Q: The target is a DUF3795 domain-containing protein from Candidatus Cloacimonas sp.

Target sequence: MKKLISACGIDCSKCEAYIATINDDNDLRQKVAVEWSKRYQHQMSHAEINCNACQSEGIKFSWCAKCPIRACATAKGYRTCAECSDLPCDTNKFLYEVAPEALANLKELM

Starting binder: NNSGSYLSKEMMREVRRMMRMAERRVEKEGIEDKEEKKKKLSKYVLDYLDKVEYKSEEEREDARGFFKSMMFLYDLYNQQ

This is the structural model for those sequences.
């Protein structure tokens, strides 16, 4: 499967919300809605589980739509933080402290 | 001014600190089930955020939104 590297380096192609969206799979949307509602203590319905991936022009899951890392990259005209000379920066460095593979994904693009 | 709020750098640092504290707390508790670990991490940070003295309800909502975005990315990474 082709990788879809987000602005921060996470691979969107493995996200269940993305998978449910591209397959129009309402059973998966319902599964995700139940699991994420419990995990994040935030009630959501299957109708909210839509995401066309971080750097697409389509709809994004609400938390991705509000992501400060994505917002920064977009404002600078970058597809990912791999294009930024300040990588890692104050906005994204915490992610790489706990998720170093995301930084490795960005380095593969450089 | 009704534009969306951006969190201050100081608030973003506090949220990151809370996430690290919650992670250490979960580790000390010996929780090994991945889903229970994620649920506990989220609960602990939300509890910490409830104790913050906010300047407005808007700031409170922004801080919680920022946390959910960051925890979602953290959890998505751990699925890969």
């Amino acid at each position: 499967m082709k990788k879809l590297i987000s602005a921060c380096g996470i691979d969107c192609s493995k996200c269940e919300a993305y998978i449910a969206t591209i397959n129009d799979d309402n059973d998966l949307r319902q599964k995700v809605a139940v699991e994420w509602s419990k995990r994040y203590q935030h009630q959501m319905s299957h109708a909210e589980i839509n995401c066309n991936a971080c750097q697409s022009e389509g709809i994004k899951f609400s938390w991705c739509a509000k992501c400060p890392i994505r917002a920064c990259a977009t404002a600078k005209g970058y597809r990912t933080c791999a294009e930024c000379s300040d990588l890692p920066c104050d906005t994204n460095k915490f992610l790489y402290e706990v998720a170093p593979e995301a930084l490795a994904n960005l380095k593969e693009l450089m | 001014n009704n534009s969306g709020s951006y969190l201050s750098k100081e608030m973003m640092r506090e949220v990151r600190r809370m996430m690290r504290m919650a992670e250490r707390r979960v580790e000390k508790e010996g929780i090994e089930d991945k889903e229970e670990k994620k649920k506990k991490l989220s609960k602990y940070v939300l509890d910490y955020l409830d104790k913050v003295e906010y300047k407005s309800e808007e700031e409170r909502e922004d801080a919680r939104g920022f946390f959910k975005s960051m925890m979602f990315l953290y959890d998505l990474y751990n699925q890969q």

A: All structures and binding changes discussed here come from computational prediction, not from experiment.

Q: In binder helix 2, S42 hydrogen-bonds to the backbone of target R39. What does S42N do?

A: It is predicted to bind better and becomes the template. N42 lies against target Y40 and hydrogen-bonds to that residue's backbone and to Q41. The longer amide probably reaches partners that serine cannot.

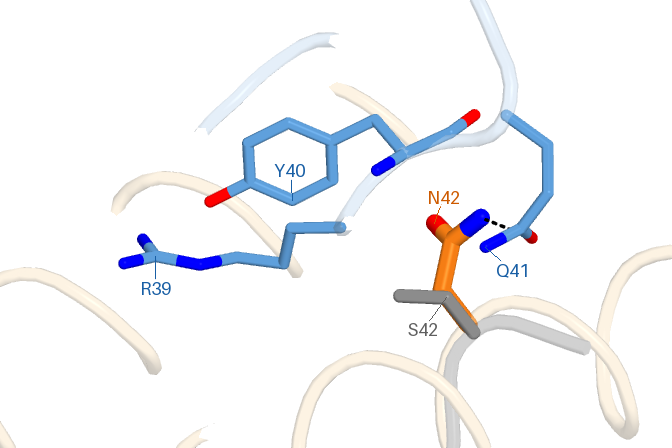
S42N near target R39, Y40 and Q41, with the old side chain gray, the new one orange and target residues blue. Only one of the repeated predictions is pictured each time, with dashes for its possible hydrogen bonds; only those that persist from model to model count as bonds in the text.

Q: What about Y6M/K38P/L73I? Binder Y6 has no lasting contact, binder K38 rests on the like-charged target R39, and L73, in helix 3, touches target C8 and L95.

A: This mutant is inferior by the score. I73 keeps L95 but loses C8, and although P38 still touches R39, binder E35 loses its salt bridge there. Proline may distort helix 2, but the substitutions cannot be judged separately.

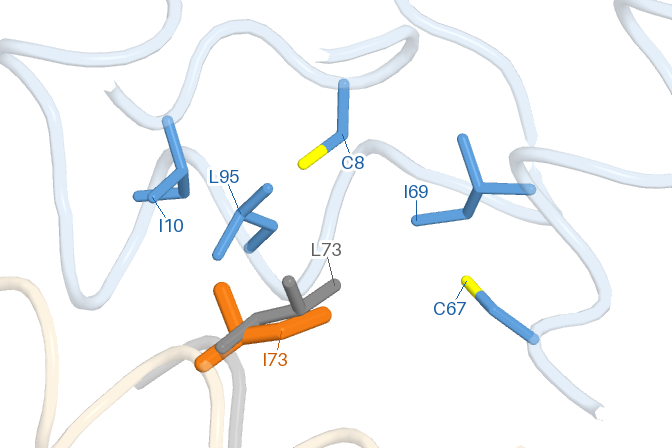
L73I with target C8, I10, C67, I69 and L95.

Q: M70, in helix 3, sits against target P68 and I69. How does M70H fare?

A: The model makes it less likely to bind. H70 keeps I69 and hydrogen-bonds to the backbone of target T91, but leaves P68. Flexible, nonpolar methionine seems to suit this hydrophobic patch better.

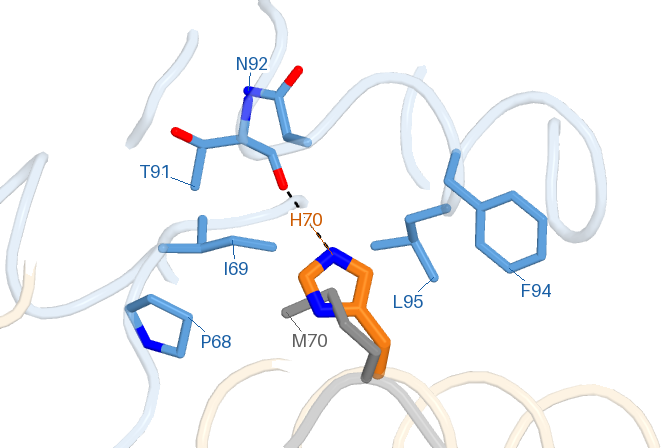
M70H among target P68, I69, T91, F94 and L95.

Q: F66I/L76M changes two helix 3 residues: F66 touches target P68, and L76 touches target I10 and C15.

A: The pair is predicted to be damaging. I66 still meets P68, but M76 loses I10, and binder M70 shifts from P68 and I69 to F94. Either substitution could be disturbing the hydrophobic fit.

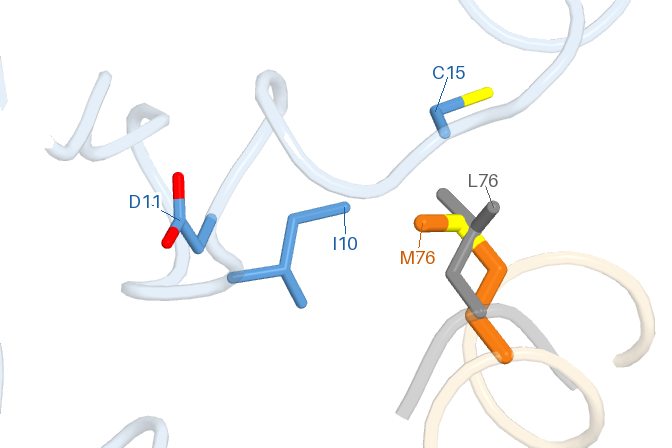
L76M beside target I10, D11 and C15.

Q: And Y74E, where the helix 3 tyrosine leans on target V98?

A: Worse binding is predicted. E74 still touches V98, but a carboxylate is probably a poorer neighbor for valine than an aromatic ring is.

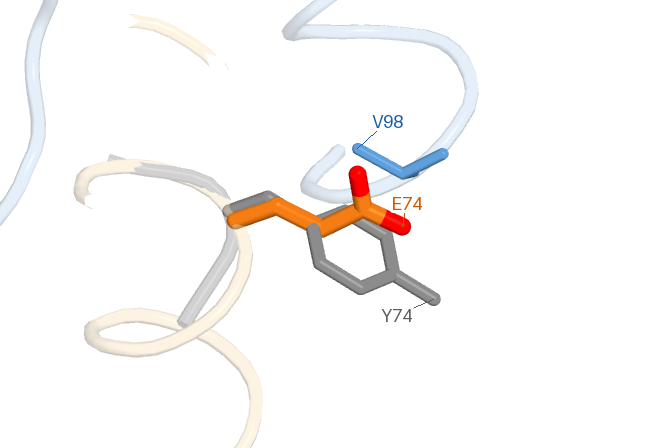
Y74E next to target V98.

Q: Binder E35, in helix 2, forms a salt bridge with target R39. What happens with E35A?

A: It is far less likely to bind, by the model, and no reliable complex emerges. Alanine has neither the charge nor the reach to engage R39, which may leave helix 2 poorly anchored.

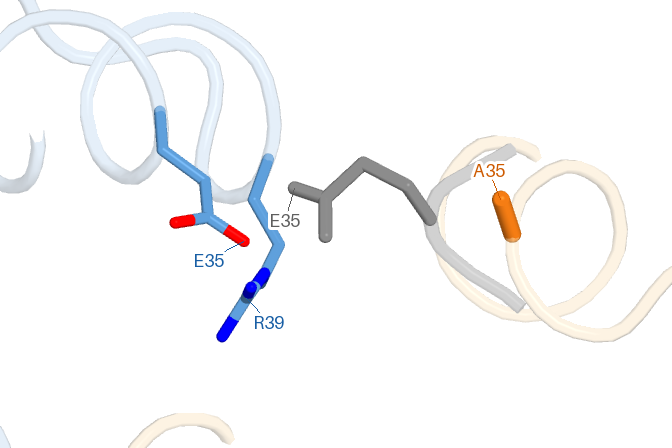
Binder E35A with target E35 and R39.

Q: In K43E/L73M, K43 of helix 2 only grazes target Q41, while L73 touches target C8 and L95.

A: That mutant is predicted to bind worse. E43 remains peripheral, M73 trades L95 for C67, and binder M70 loses P68. Leucine may fit the pocket better, though the charge reversal could also matter.

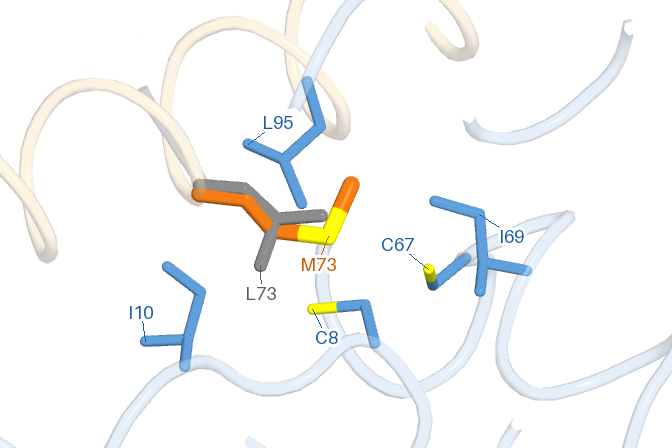
L73M with target C8, I10, C67, I69 and L95.

Q: What if E35I puts a branched hydrophobe in place of the glutamate that pairs with target R39?

A: It is far inferior by the score, and the binder cannot be placed with confidence. Extra bulk apparently does not make up for losing a long, charged side chain.

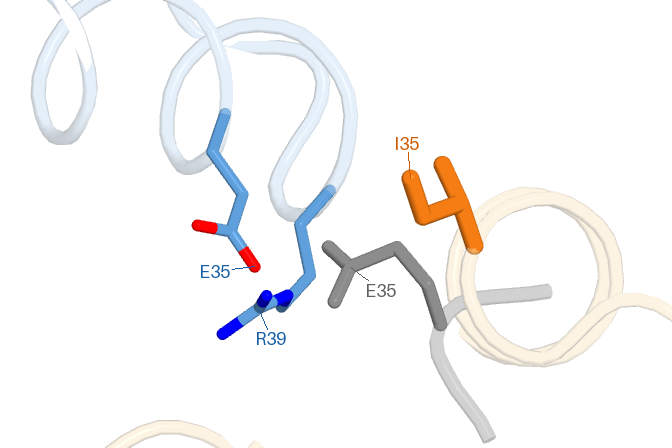
Binder E35I with target E35 and R39.

Q: Y77, late in helix 3, contacts target V98 and A99. How does Y77F compare?

A: It is predicted to be tolerated, scoring about the same, so the template keeps tyrosine. F77 touches target I10, A99 and E101. The hydroxyl seems dispensable.

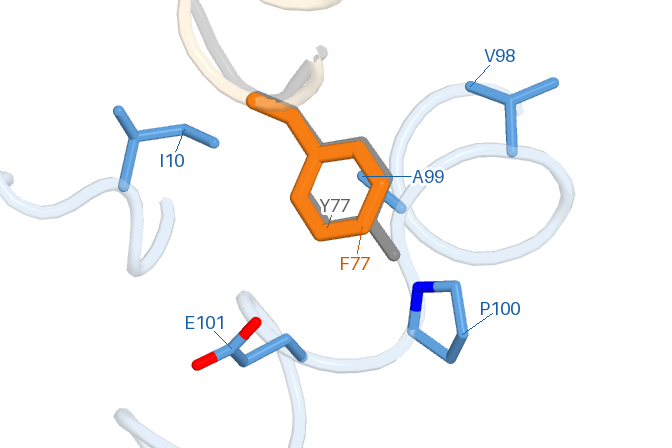
Y77F near target I10, V98, A99, P100 and E101.

Q: Take Y6F/E35M/K38G. Binder Y6 has no regular partner, while binder E35 and K38 both meet target R39, the glutamate through its salt bridge.

A: The combination is predicted to bind worse. M35 lies along R39, G38 hardly reaches it, and F6 finds no partner. A complex still forms without the salt bridge, perhaps because methionine is long enough to cover the arginine, though the other substitutions blur that reading.

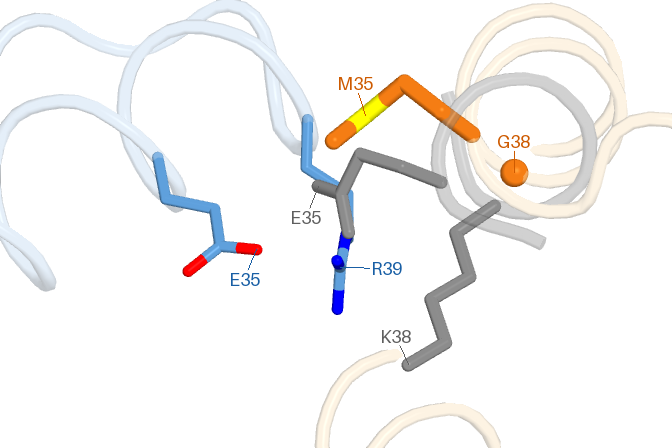
Binder E35M/K38G with target E35 and R39.

Q: What about S5I/K39E? S5, in the N-terminal loop, has no stable contact, and binder K39, in helix 2, rests on target R39.

A: This pair is predicted to be advantageous, and both substitutions enter the template. I5 reaches target K66, and E39 lies against target K38 and R39. An acid plausibly suits those basic neighbors better than lysine does, but the new isoleucine contact may also contribute.

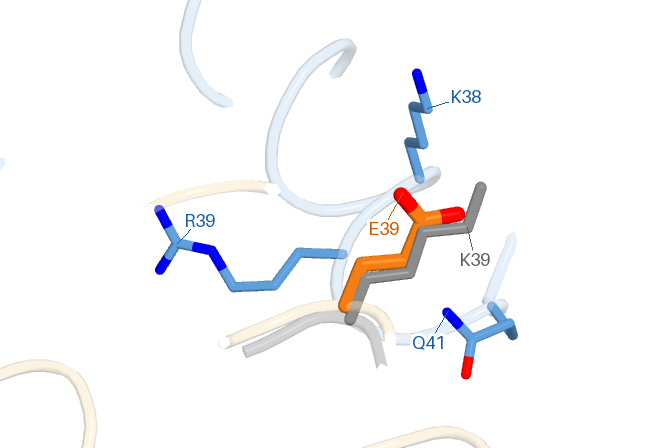
Binder K39E facing target K38, R39 and Q41.

Q: In helix 1, M12 touches target D90 and T91. What does M12H do?

A: By the model, it is less likely to bind. H12 keeps T91 and hydrogen-bonds to the D90 backbone, while binder K43 loses a backbone hydrogen bond to target Q41. A rigid ring may fit here less well than methionine.

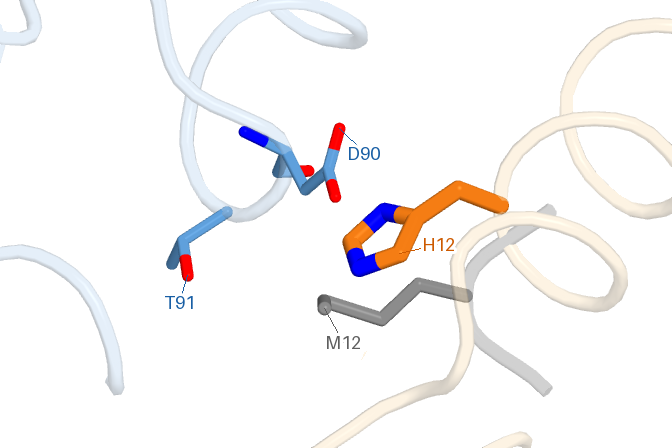
M12H beside target D90 and T91.

Q: K9Y/M12W changes that methionine together with K9, its helix 1 neighbor, which forms a salt bridge with target D90.

A: Much worse binding is predicted. Y9 scarcely meets D90, and W12 moves onto target F94, which binder R16 and M19 no longer touch. The lost charge pair and crowding by tryptophan are both plausible causes.

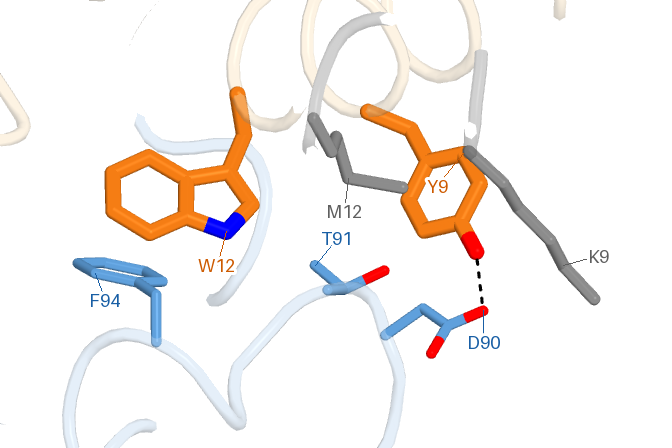
K9Y/M12W with target D90, T91 and F94.

Q: N42 rests on target Y40 in the current template. How does N42V fare?

A: It is inferior by the score. V42 still touches Y40, but binder K43 loses its backbone hydrogen bond to target Q41, and new salt bridges elsewhere do not compensate. Valine's side chain cannot hydrogen-bond and is less comfortable in a helix than many others, and either may matter.

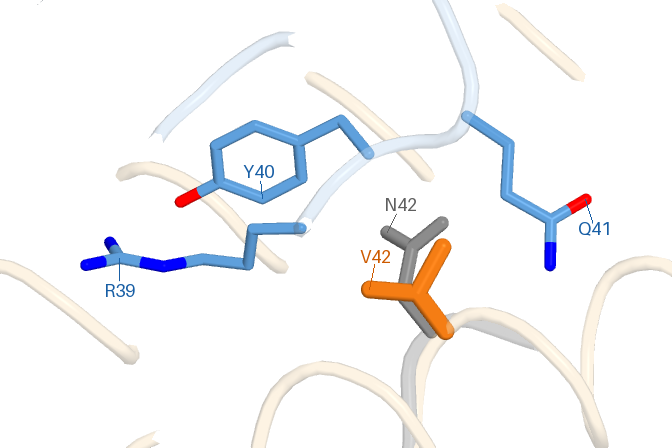
N42V near target R39, Y40 and Q41.

Q: F72H/D75N/L76I is all in helix 3. F72 nestles among target W36, Y40, F61, W63 and C64, D75 hydrogen-bonds to Y40, and L76 touches I10 and C15.

A: This mutant is more likely to bind, by the model, and becomes the template. H72 stays against W36, F61 and W63 and hydrogen-bonds to Y40. N75 keeps its own bond to Y40 and touches target R39, while I76 adds target K14. Histidine may offer both aromatic packing and a polar partner, but no single substitution can be credited.

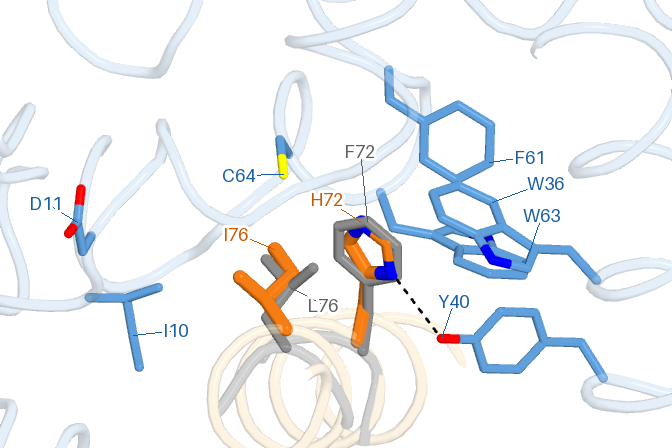
F72H/L76I with target I10, D11, W36, Y40, F61, W63 and C64.

Q: Consider K38D/E39Q/Q79N. Binder K38 rests on target R39, and binder E39 touches target K38 and R39 and makes a backbone hydrogen bond with Q41. Q79, in the C-terminal tail, hydrogen-bonds to target E16.

A: Together they are predicted to be damaging. D38 and Q39 keep their packing, but the shorter N79 leaves E16. Binder residues 39, 42 and 43 lose their hydrogen bonds to Q41, and H72 loses its bond to Y40. These losses probably outweigh any relief from removing a positive charge beside R39.

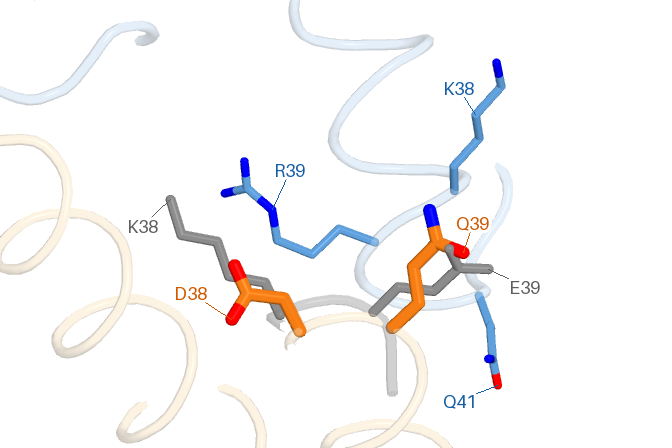
Binder K38D/E39Q facing target K38, R39 and Q41.

Q: And L46N/F66L/L73F? L46, in helix 2, brushes target Y40 and Q41, F66 touches target P68, and L73 sits against target C8, I10 and L95.

A: It is predicted to bind far worse, with no dependable arrangement of the two chains. That leaves no contacts to explain the result. Phenylalanine might overfill the pocket at 73, or asparagine might destabilize helix 2.

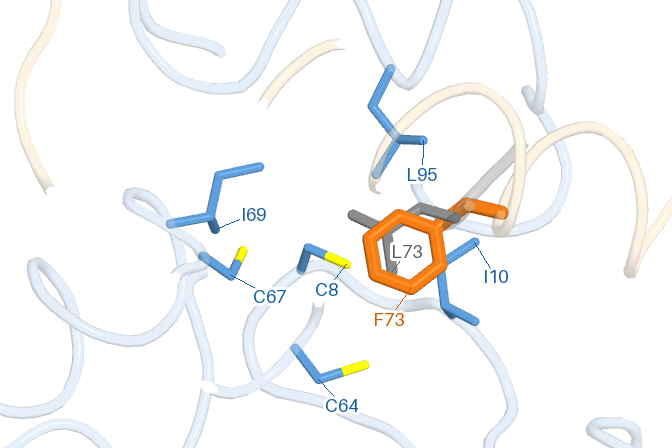
L73F among target C8, I10, C64, C67, I69 and L95.

Q: K68, in helix 3, lies against target W63. What does K68M do?

A: It is superior by the score and is carried forward. M68 touches both W63 and Y40, and binder H72 now packs against Y40 too. Methionine offers similar reach without the charge, which likely suits these aromatic rings.

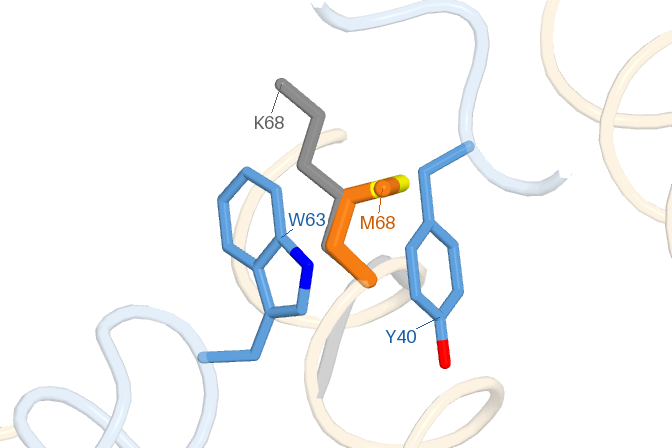
K68M beside target Y40 and W63.

Q: Which design comes out best overall?

A: The template carrying S5I/K39E/S42N/K68M/F72H/D75N/L76I. It is predicted to bind far better than the starting binder, and its modelled interface is confident.

Final binder: NNSGIYLSKEMMREVRRMMRMAERRVEKEGIEDKEEKKEKLNKYVLDYLDKVEYKSEEEREDARGFFMSMMHLYNIYNQQ

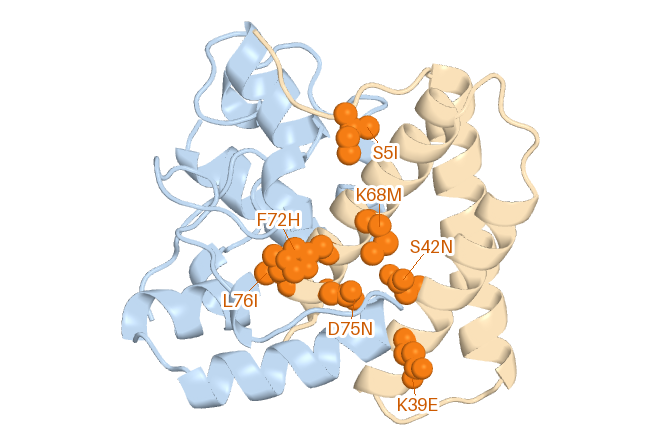
The final complex, with the target pale blue, the binder pale orange and side chains that differ from the start as orange spheres.

Q: What does this target want from a binder?

A: The predictions favor a largely nonpolar face on helix 3. Binder M68 and H72 meet the target's aromatic cluster around Y40 and W63, with H72 and N75 hydrogen-bonding to Y40. F66 and M70 cover target P68, L73 and I76 lie against I10 and its neighbors, and Y74 covers V98. Either tyrosine or phenylalanine serves at 77.

On helix 2, they favor glutamate at 35 to pair with target R39, and asparagine at 42 beside Y40 and Q41. Glutamate at 39 and isoleucine at 5 are supported only as a pair. On helix 1, they favor keeping K9 and M12 against target D90.

They disfavor alanine or isoleucine at 35 most clearly, along with rings at 12, histidine at 70, glutamate at 74 and valine at 42. Every replacement of binder K38 or L73 also scores worse, though always in company with other substitutions. Throughout, an added hydrogen bond is no guarantee of better predicted binding, especially when it costs hydrophobic packing.